# Designing a minibinder for a helix-turn-helix regulator

A phenylalanine stands at the start of one of the target's helices, flanked by an arginine and a serine, so that a greasy ring, a positive charge and a hydroxyl lie side by side. The target is a helix-turn-helix transcriptional regulator from Eubacteriales, and the binder is a helical protein of 90 residues.

Target sequence: MENLQDTTINCPYMTMQRLLSGKWTLLILCYLRRGALRFSELMRYMPTLTQATLTKQLRKLENDDLIKRTIYPEVPPRVEYELTETGKELLPVLDTLGQFGMKYLSTHLNIKPEEICSDAGTMDCRCHAIKTK

Starting binder: SDEERLAELLKALLKADFDVDPDELMHTVIEIEELTTSPKIRKRARELKSYIDLYAAAVGEEKYEEAAEEARKKAKEAYEKLKAEIEKEQ

Modelled complex:
Amino acid sequence: MENLQDTTINCPYMTMQRLLSGKWTLLILCYLRRGALRFSELMRYMPTLTQATLTKQLRKLENDDLIKRTIYPEVPPRVEYELTETGKELLPVLDTLGQFGMKYLSTHLNIKPEEICSDAGTMDCRCHAIKTK
Amino acid sequence: SDEERLAELLKALLKADFDVDPDELMHTVIEIEELTTSPKIRKRARELKSYIDLYAAAVGEEKYEEAAEEARKKAKEAYEKLKAEIEKEQ
């Protein structure tokens, strides 16, 4: 008996929808743009994110080969996450998505420029804390 | 002020239950490490964060089940040491 193949998996747009699914996926990838981060540093950037949710999102990104986990054998051990080469190839796409997001916030939602977070991926960014209507 | 915020965080840490709200505990420890002027408290907070990082890396994977439990045990030990250091310095 032949296994049915989900045609959604063969569609480039549905593949991207799956790769980028999840509330925090885009932000995590953007935060890793500048280099490896610890789990606790990612939690710091996203203070409303639970440990369970972050763990799940990191496992998904790792399974999709967009990030990799490295454990350094010091005491206490240092654990870091960073973009793979495949994950780095996604960054220009994320930049384009971010540009559209900024345009949408200003044009269709009439959010003032000073209320738009433009520093996603920095320590001071609080994209998750910005209210939406 | 940073001093008022740190005092709030230290009180929150002493009141916290390691097993009840680990997300609140983690955020509290992160801020304590950033704001404290005590080298000993900073060292203990950093140690706790490192073991929580390790636990998060191991949890949910069958091949790391023992490592996850050991990391949780060490995180709890680091938490108790952090509490003790805070109490000693107050």
């Amino acid at each position: 008996m032949e296994n049915l193949q989900d045609t959604t998996i063969n569609c480039p747009y549905m593949t991207m929808q799956r790769l980028l699914s999840g509330k925090w996926t885009l932000l995590i990838l953007c935060y890793l743009r500048r280099g490896a981060l610890r789990f606790s540093e990612l939690m710091r950037y996203m203070p409303t994110l639970t440990q369970a949710t972050l763990t799940k999102q990191l496992r998904k990104l790792e399974n999709d080969d967009l990030i990799k986990r490295t454990i350094y054998p010091e005491v206490p051990p240092r654990v870091e996450y960073e973009l793979t080469e495949t994950g780095k190839e996604l960054l220009p796409v994320l930049d384009t998505l971010g540009q559209f997001g900024m345009k949408y916030l200003s044009t269709h939602l009439n959010i003032k420029p000073e209320e738009i977070c433009s520093d996603a991926g920095t320590m001071d960014c609080r994209c998750h804390a910005i209210k939406t209507k | 002020s940073d001093e008022e915020r740190l005092a709030e965080l230290l009180k929150a840490l002493l009141k916290a239950d390691f097993d009840v709200d680990p997300d609140e505990l983690m955020h509290t420890v992160i801020e304590i490490e950033e704001l404290t002027t005590s080298p000993k408290i900073r060292k203990r907070a950093r140690e706790l964060k490192s073991y929580i990082d390790l636990y998060a890396a191991a949890v949910g994977e069958e091949k790391y089940e023992e490592a996850a439990e050991e990391a949780r045990k060490k995180a709890k030990e680091a938490y108790e040491k952090l509490k003790a250091e805070i109490e000693k310095e107050q």

All structures and binding effects here are computed, and none has been tested by experiment. Each step mutates the best binder so far, the parent sequence, and is compared with it. The parent stays unless a replacement is stated.

## Helix 3 and the target's proline pair

With Y51F and E61S installed, the binder is predicted to prove far inferior. In the parent, Tyr51 of helix 3 rests on target Pro76, and loop residue Glu61 forms salt bridges with target Arg59 and Arg69. The mutations remove a hydroxyl and a negative charge, but the variant has no reliable modeled placement, so its contacts are unknown.

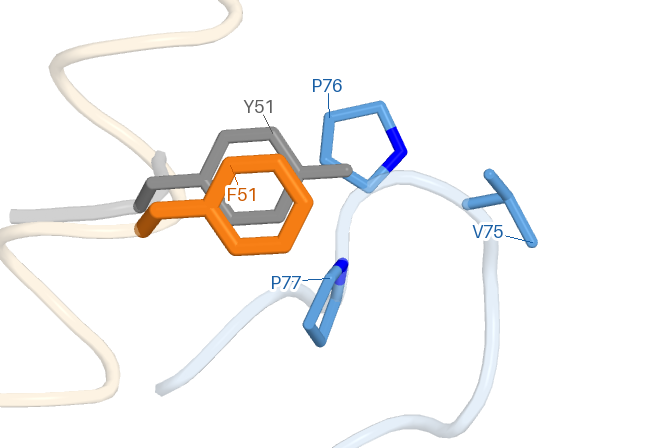
Y51F beside target Val75, Pro76 and Pro77, with the old side chain gray, the new one orange and target residues blue. Only one of the repeated predictions is pictured each time, with dashes for its possible hydrogen bonds; only those that persist from model to model count as bonds in the text.

Following D23S, K49F and L54E, the complex shows severely impaired binding in the model, which finds no convincing arrangement. Binder Asp23 ordinarily bonds to the backbone of target Gln51, Lys49 grazes target Ser40, and Leu54 lies against target Pro77 and Val79. A carboxylate plausibly suits that last, nonpolar patch poorly.

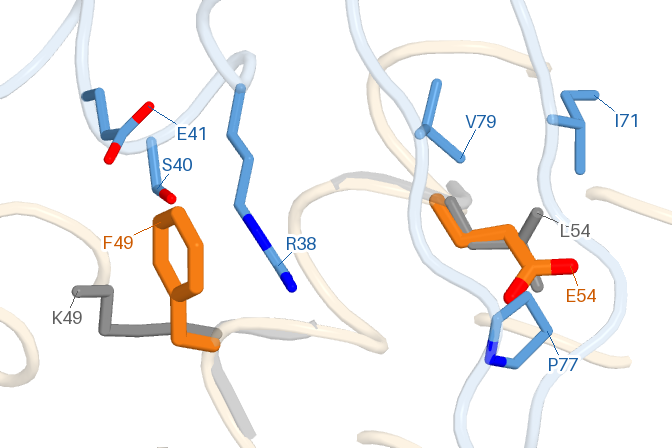
L54E and K49F, overlaid on the parent's pose, near target Arg38, Ser40, Pro77 and Val79.

The pair Y51F and L54V is expected to loosen binding. Both mutations keep hydrophobic side chains facing the target's prolines, but valine is shorter than leucine and less comfortable in a helix. Either property might matter, though the docking is too uncertain to tell.

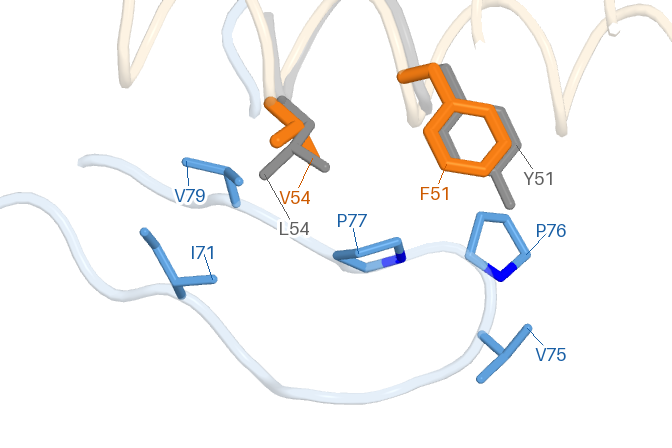
L54V and Y51F near target Ile71, Pro76, Pro77 and Val79.

With I30L, I52F and A56L in place, the prediction is a much poorer binder, with no settled orientation. The parent's Ile30, in helix 2, leans on target Arg44, Ile52 skims target Gln51, and Ala56 fits against target Phe39. Enlarging both helix 3 residues may crowd a close approach.

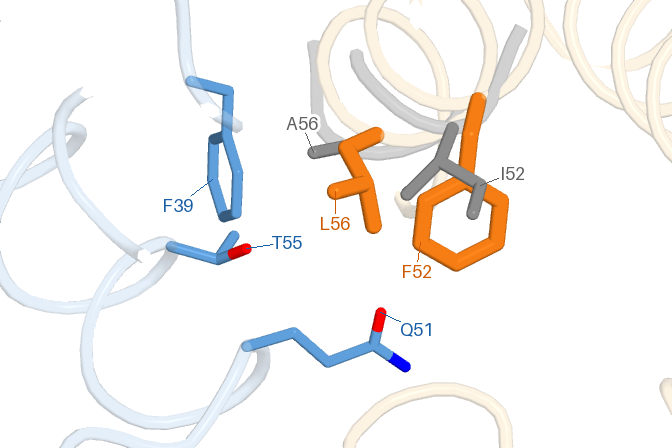
A56L and I52F near target Phe39, Gln51 and Thr55.

After D23T, E34Y and Y51F, modeled binding is impaired, and the geometry is again unresolved. Two acids disappear from helix 2, including Glu34, the salt-bridge partner of target Arg44. Y51F has now appeared in three weaker variants, which casts suspicion on it without isolating its effect.

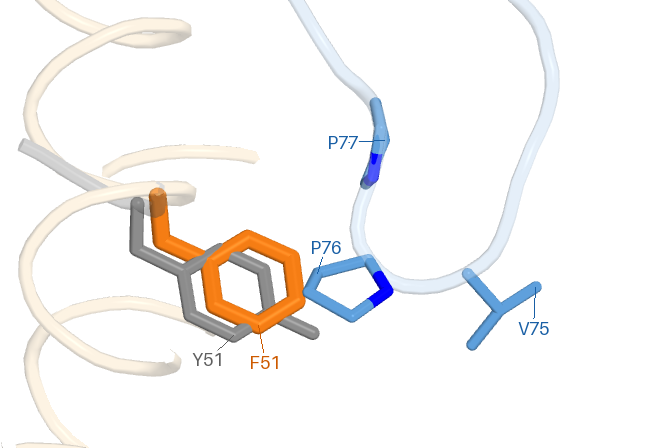
Y51F against target Val75, Pro76 and Pro77.

## Helix 2 and the target's backbone

Given M26L, H27R and K63E, the binder is predicted to hold the target far more tightly, and this becomes the parent sequence. His27 made a hydrogen bond to the backbone of target Pro47. Arg27 bonds to the backbones of target Met43, Met46, Pro47 and Leu49, while still packing on Met43 and Pro47. Arginine's long reach and several donors suit the carbonyls left exposed where a helix ends.

Meanwhile, binder position 26 trades target Ser40 for Met43 and Gln51, and Asp23 gains a further bond to target Gln51. Glu63, in the loop, has no persistent contact in this model. Arg27 is the likeliest contributor, but the three mutations are not separated.

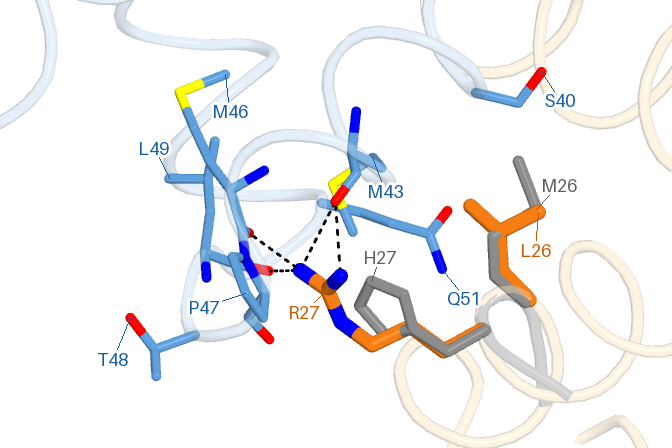
H27R and M26L among target Met43, Met46, Pro47, Leu49 and Gln51.

With P22N, L26E, A57M and E61Q installed, the binder is expected to be far inferior, and it cannot be placed with confidence. Glutamate puts a charge where Leu26 met target Met43, and glutamine cannot keep the salt bridge to target Arg59. Binder Pro22 and Ala57 both bond through their backbones, to target Gln51 and to Arg59 and Arg69 respectively, and new side chains could disturb these close fits.

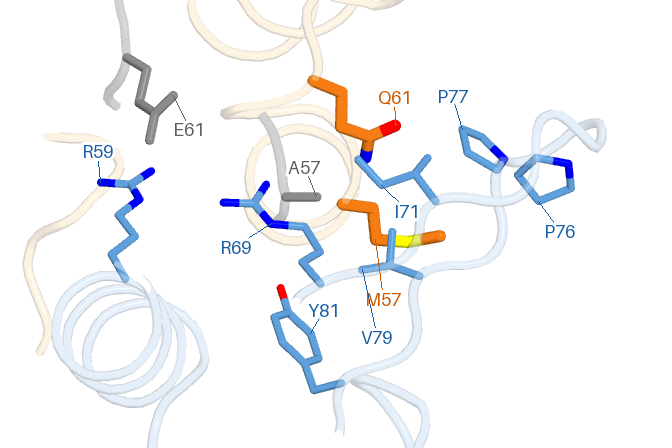
A57M and E61Q near target Arg59, Arg69 and Val79.

Following R27W, L54M and V59N, computed binding is impaired. Trp27 packs on target Met43, Arg44 and Pro47 but makes none of arginine's backbone hydrogen bonds. Binder Met54 still touches target Ile71, Pro77 and Val79, and Asn59 keeps the main-chain bond to target Arg59. The inference is that a large ring cannot stand in for the polar network.

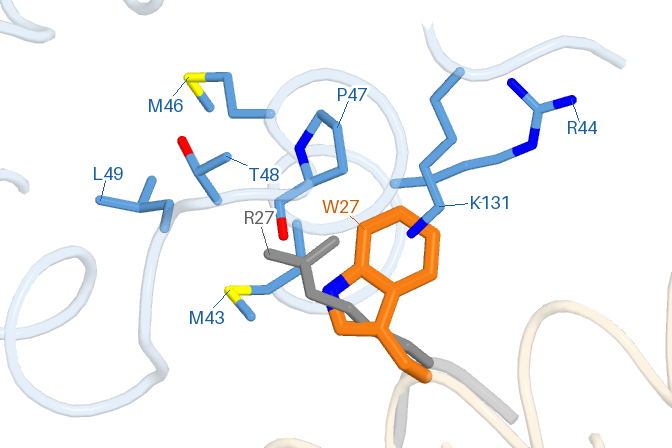
R27W beside target Met43, Arg44, Met46, Pro47 and Leu49.

## Around target Phe39 and Gln51

The combination D53E and E61P is predicted to tighten binding, and it becomes the parent sequence. Asp53 of helix 3 already formed a salt bridge with target Arg38, packed on Phe39, and bonded to both the side chain and backbone of Ser40. Glu53 keeps all of this and also packs on Arg38 and Ser40, so its extra methylene seems to improve the fit.

Pro61 gives up the salt bridge but still touches target Arg59, and it may stiffen the loop. Elsewhere, binder Leu26 reaches target Phe39, Ala57 packs on target Arg69, and Ile30 leaves target Arg44. Either mutation could drive the gain.

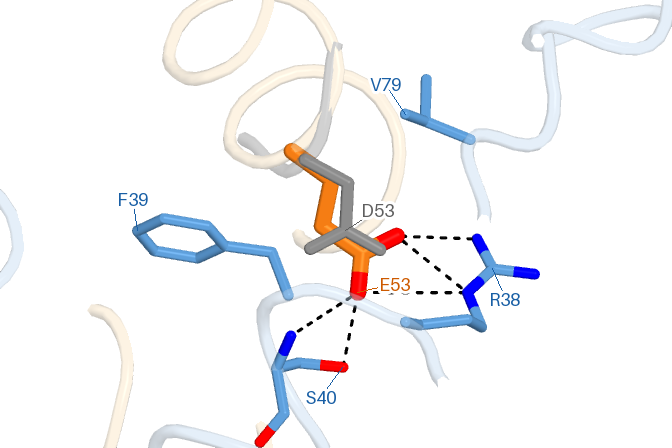
D53E beside target Arg38, Phe39 and Ser40.

With D23S and L54M introduced, the model gives a much inferior binder. Met54 keeps leucine's three partners. Ser23 touches and bonds to target Gln51, but loses aspartate's bond to its backbone and the packing on target Thr50. Binder Pro22 and Leu26 also lose Gln51, and Glu34 stops packing on target Arg44. This suggests that Asp23 helps seat helix 2, although a cost from methionine is not excluded.

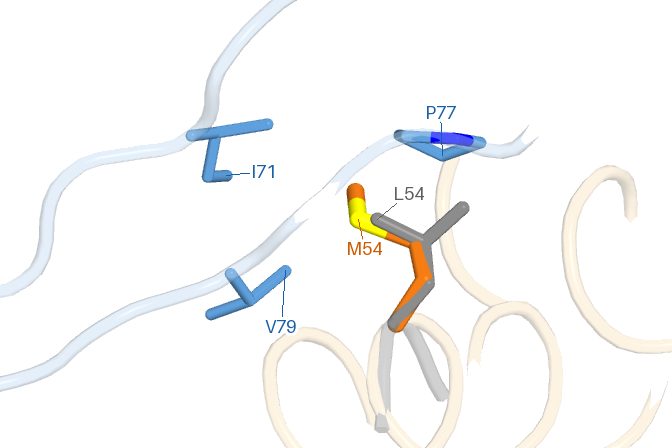
L54M against target Ile71, Pro77 and Val79.

After R27F, E34V, L54M and A57V, predicted binding is severely impaired, and no dependable complex emerges. Phenylalanine has no side-chain donors for the target's carbonyls, and Val34 cannot pair with target Arg44. Valine also adds a branch where Ala57 sits close to target Arg69 and Val79.

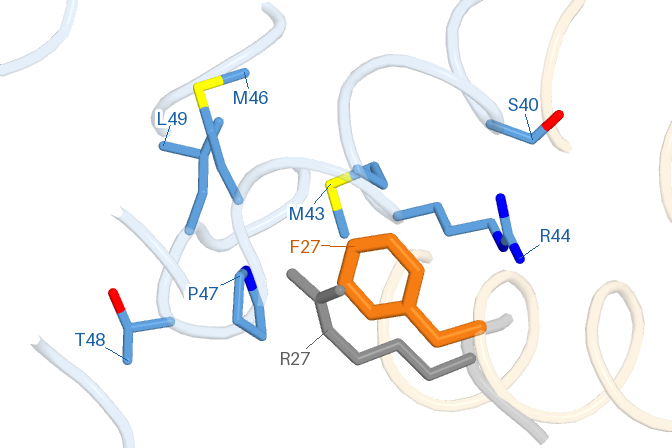
R27F, overlaid on the parent's pose, near target Met43, Met46, Pro47 and Leu49.

Carrying L26I, I30M, E53I and L54M, the binder is expected to grip far more loosely, in no well-defined position. Three mutations reshape hydrophobic contacts, including that of Ile30, now on target Ser40. E53I is the most drastic chemically, since isoleucine can supply neither the salt bridge to target Arg38 nor the hydrogen bonds to Ser40.

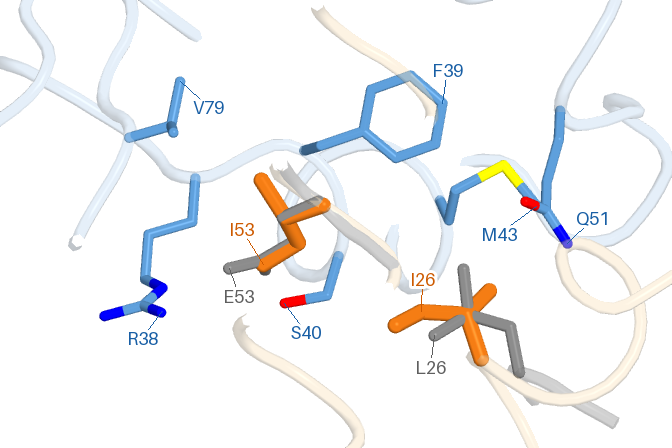
E53I and L26I, overlaid on the parent's pose, near target Arg38, Phe39, Ser40 and Met43.

## The end of helix 3 and its loop

With I52V and A57K installed, the predicted binder is far inferior and lacks a trustworthy placement. Ile52 only brushes target Gln51, so trimming it looks mild, though it could affect the binder's fold. Lys57 brings bulk and positive charge to a position whose backbone bonds to target Arg59 and Arg69, making it the likelier problem.

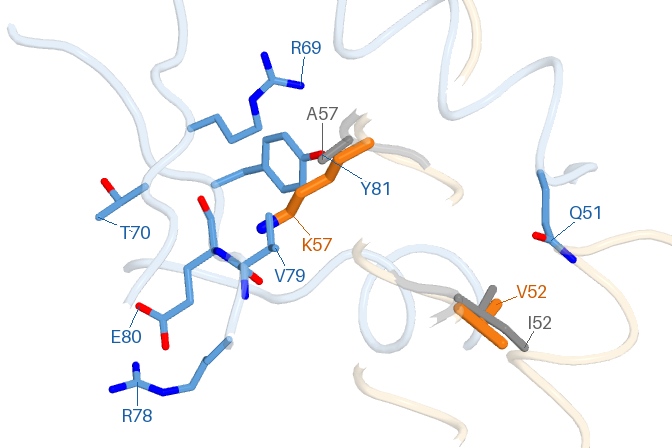
A57K and I52V, overlaid on the parent's pose, near target Gln51, Arg69 and Val79.

Following K49N and V59K, the modeled complex shows greatly impaired binding. Asn49 loses the packing on target Ser40 but also removes a positive charge near target Arg38. Lys59 retains the backbone bond to target Arg59, while binder Leu26 leaves target Phe39 and Ile30 regains target Arg44. Repulsion between Lys59 and the target's arginines is conceivable, but the contacts do not account for so large a drop.

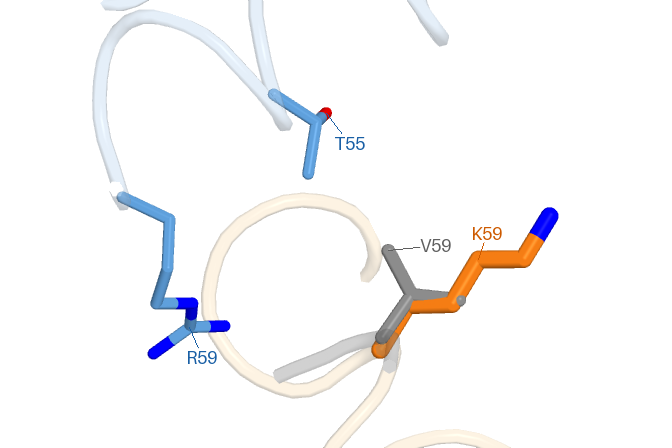
V59K near target Thr55 and Arg59.

The set R27K, E34Q, A57L and P61T is predicted to loosen binding greatly, leaving the pose in doubt. Lys27 keeps the charge but lacks arginine's broad array of donors. Gln34 neutralizes the partner of target Arg44, and Thr61 replaces the proline resting on target Arg59. Leucine is the fourth larger residue at binder position 57 to accompany a steep decline, always alongside other mutations.

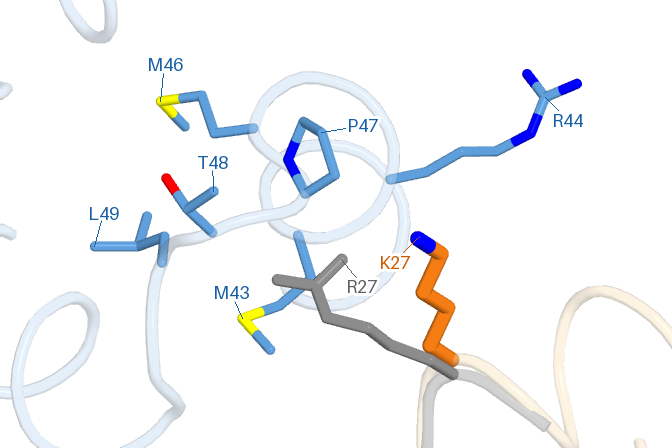
R27K, overlaid on the parent's pose, near target Met43, Met46, Pro47 and Leu49.

With L10K, K49I, A58Y and Y64D in place, the binder is predicted to prove superior, and it becomes the parent sequence. Ala58 only grazed target Arg59 and Arg69, whereas Tyr58 packs on target Ile71, a nonpolar surface suited to a ring. Ile49 scarcely meets target Ser40 but removes the like charge near Arg38.

Neither Lys10 in helix 1 nor Asp64 holds a lasting contact, though Tyr64 had skimmed target Arg69. Binder Ala56 gains a backbone bond to target Arg59, while Leu26 and Ala57 lose their packing on target Phe39 and Arg69, respectively. The new ring and the relieved repulsion are both plausible causes.

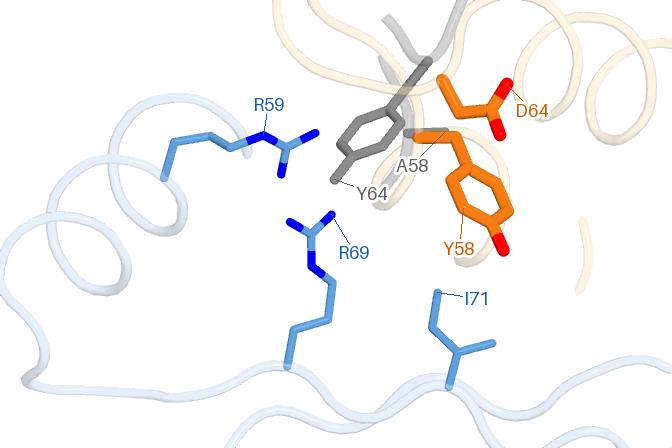
A58Y and Y64D near target Arg59, Arg69 and Ile71.

## Helix 2 along target Gln51 and Arg44

Following L26Y, T28I and V59Y, computed binding is severely impaired. Tyr26 adds target Phe39 to leucine's partners, Met43 and Gln51, and binder Glu33 gains a salt bridge to target Arg44. Position 28 stays out of contact, and Tyr59 keeps its backbone bond. However, binder Pro22 and Asp23 each lose a hydrogen bond to target Gln51, perhaps because the larger ring displaces the helix.

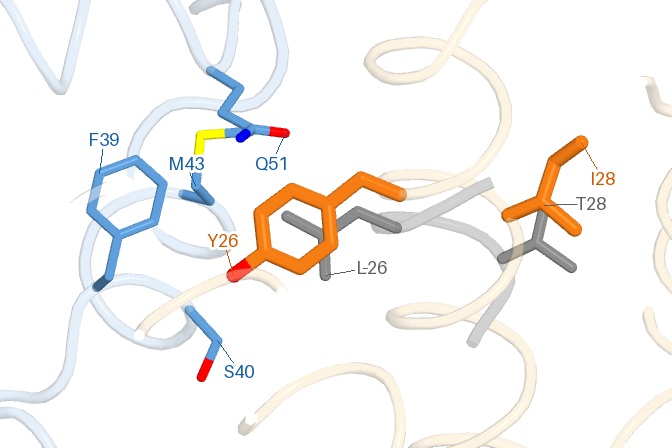
L26Y and T28I, shown with target Phe39, Ser40, Met43 and Gln51.

With I30L and E34D, the binder is expected to hold the target about as well as the parent, which is retained. Position 30 shifts from target Ser40 to Arg44, Asp34 preserves the salt bridge to Arg44, and binder Glu33 adds another. This edge appears to tolerate conservative changes.

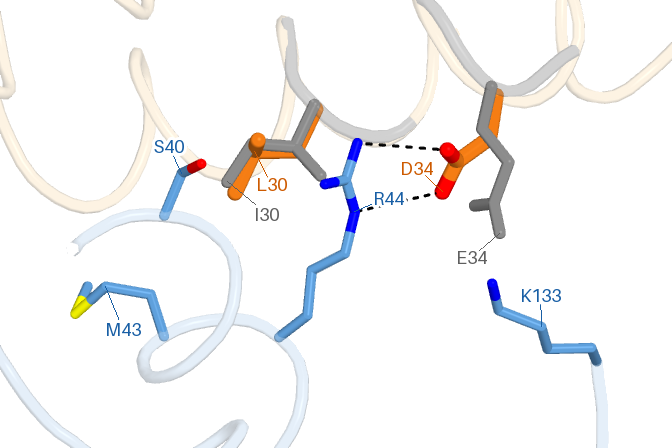
I30L and E34D near target Ser40, Met43 and Arg44.

## What this target wants

The best design combines L10K, M26L, H27R, K49I, D53E, A58Y, E61P, K63E and Y64D. It has a confidently modeled interface and is predicted to bind far better than the starting binder.

Final binder: SDEERLAELKKALLKADFDVDPDELLRTVIEIEELTTSPKIRKRARELISYIELYAAYVGPEEDEEAAEEARKKAKEAYEKLKAEIEKEQ

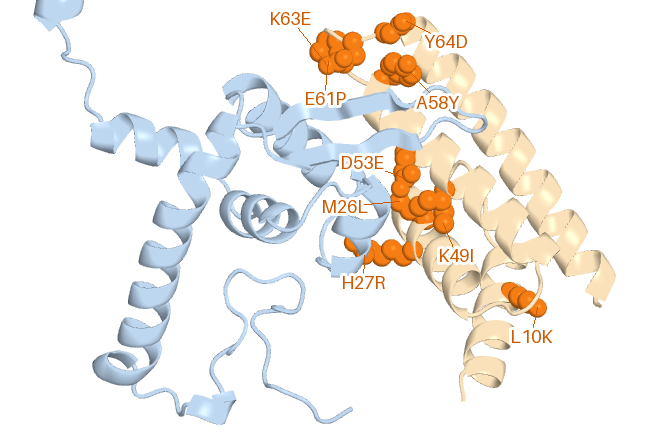
The final complex, with the target pale blue, the binder pale orange and side chains that differ from the start as orange spheres.

On binder helix 2, the predictions favor arginine at 27 for the target's exposed backbone, Pro22 and Asp23 for target Gln51, and leucine at 26 against target Met43. An acid at 34, long or short, pairs with target Arg44.

On helix 3, they favor glutamate at 53 across target Arg38, Phe39 and Ser40, with Ser50 also bonding to Arg38. Binder Tyr51, Leu54 and Tyr58 cover the nonpolar patch of target Pro76, Pro77 and Ile71. Alanines at 56 and 57 appear to let the backbone approach the target's Arg59 and Arg69, with which binder Glu63 forms salt bridges in the final model.

Since mutations always came in groups, these preferences are inferences. The models argue against added bulk at 56 and 57, charge or a large ring at 26, new positive charge near the target's arginines, and trading the polar bonds of positions 23, 27 and 53 for packing alone.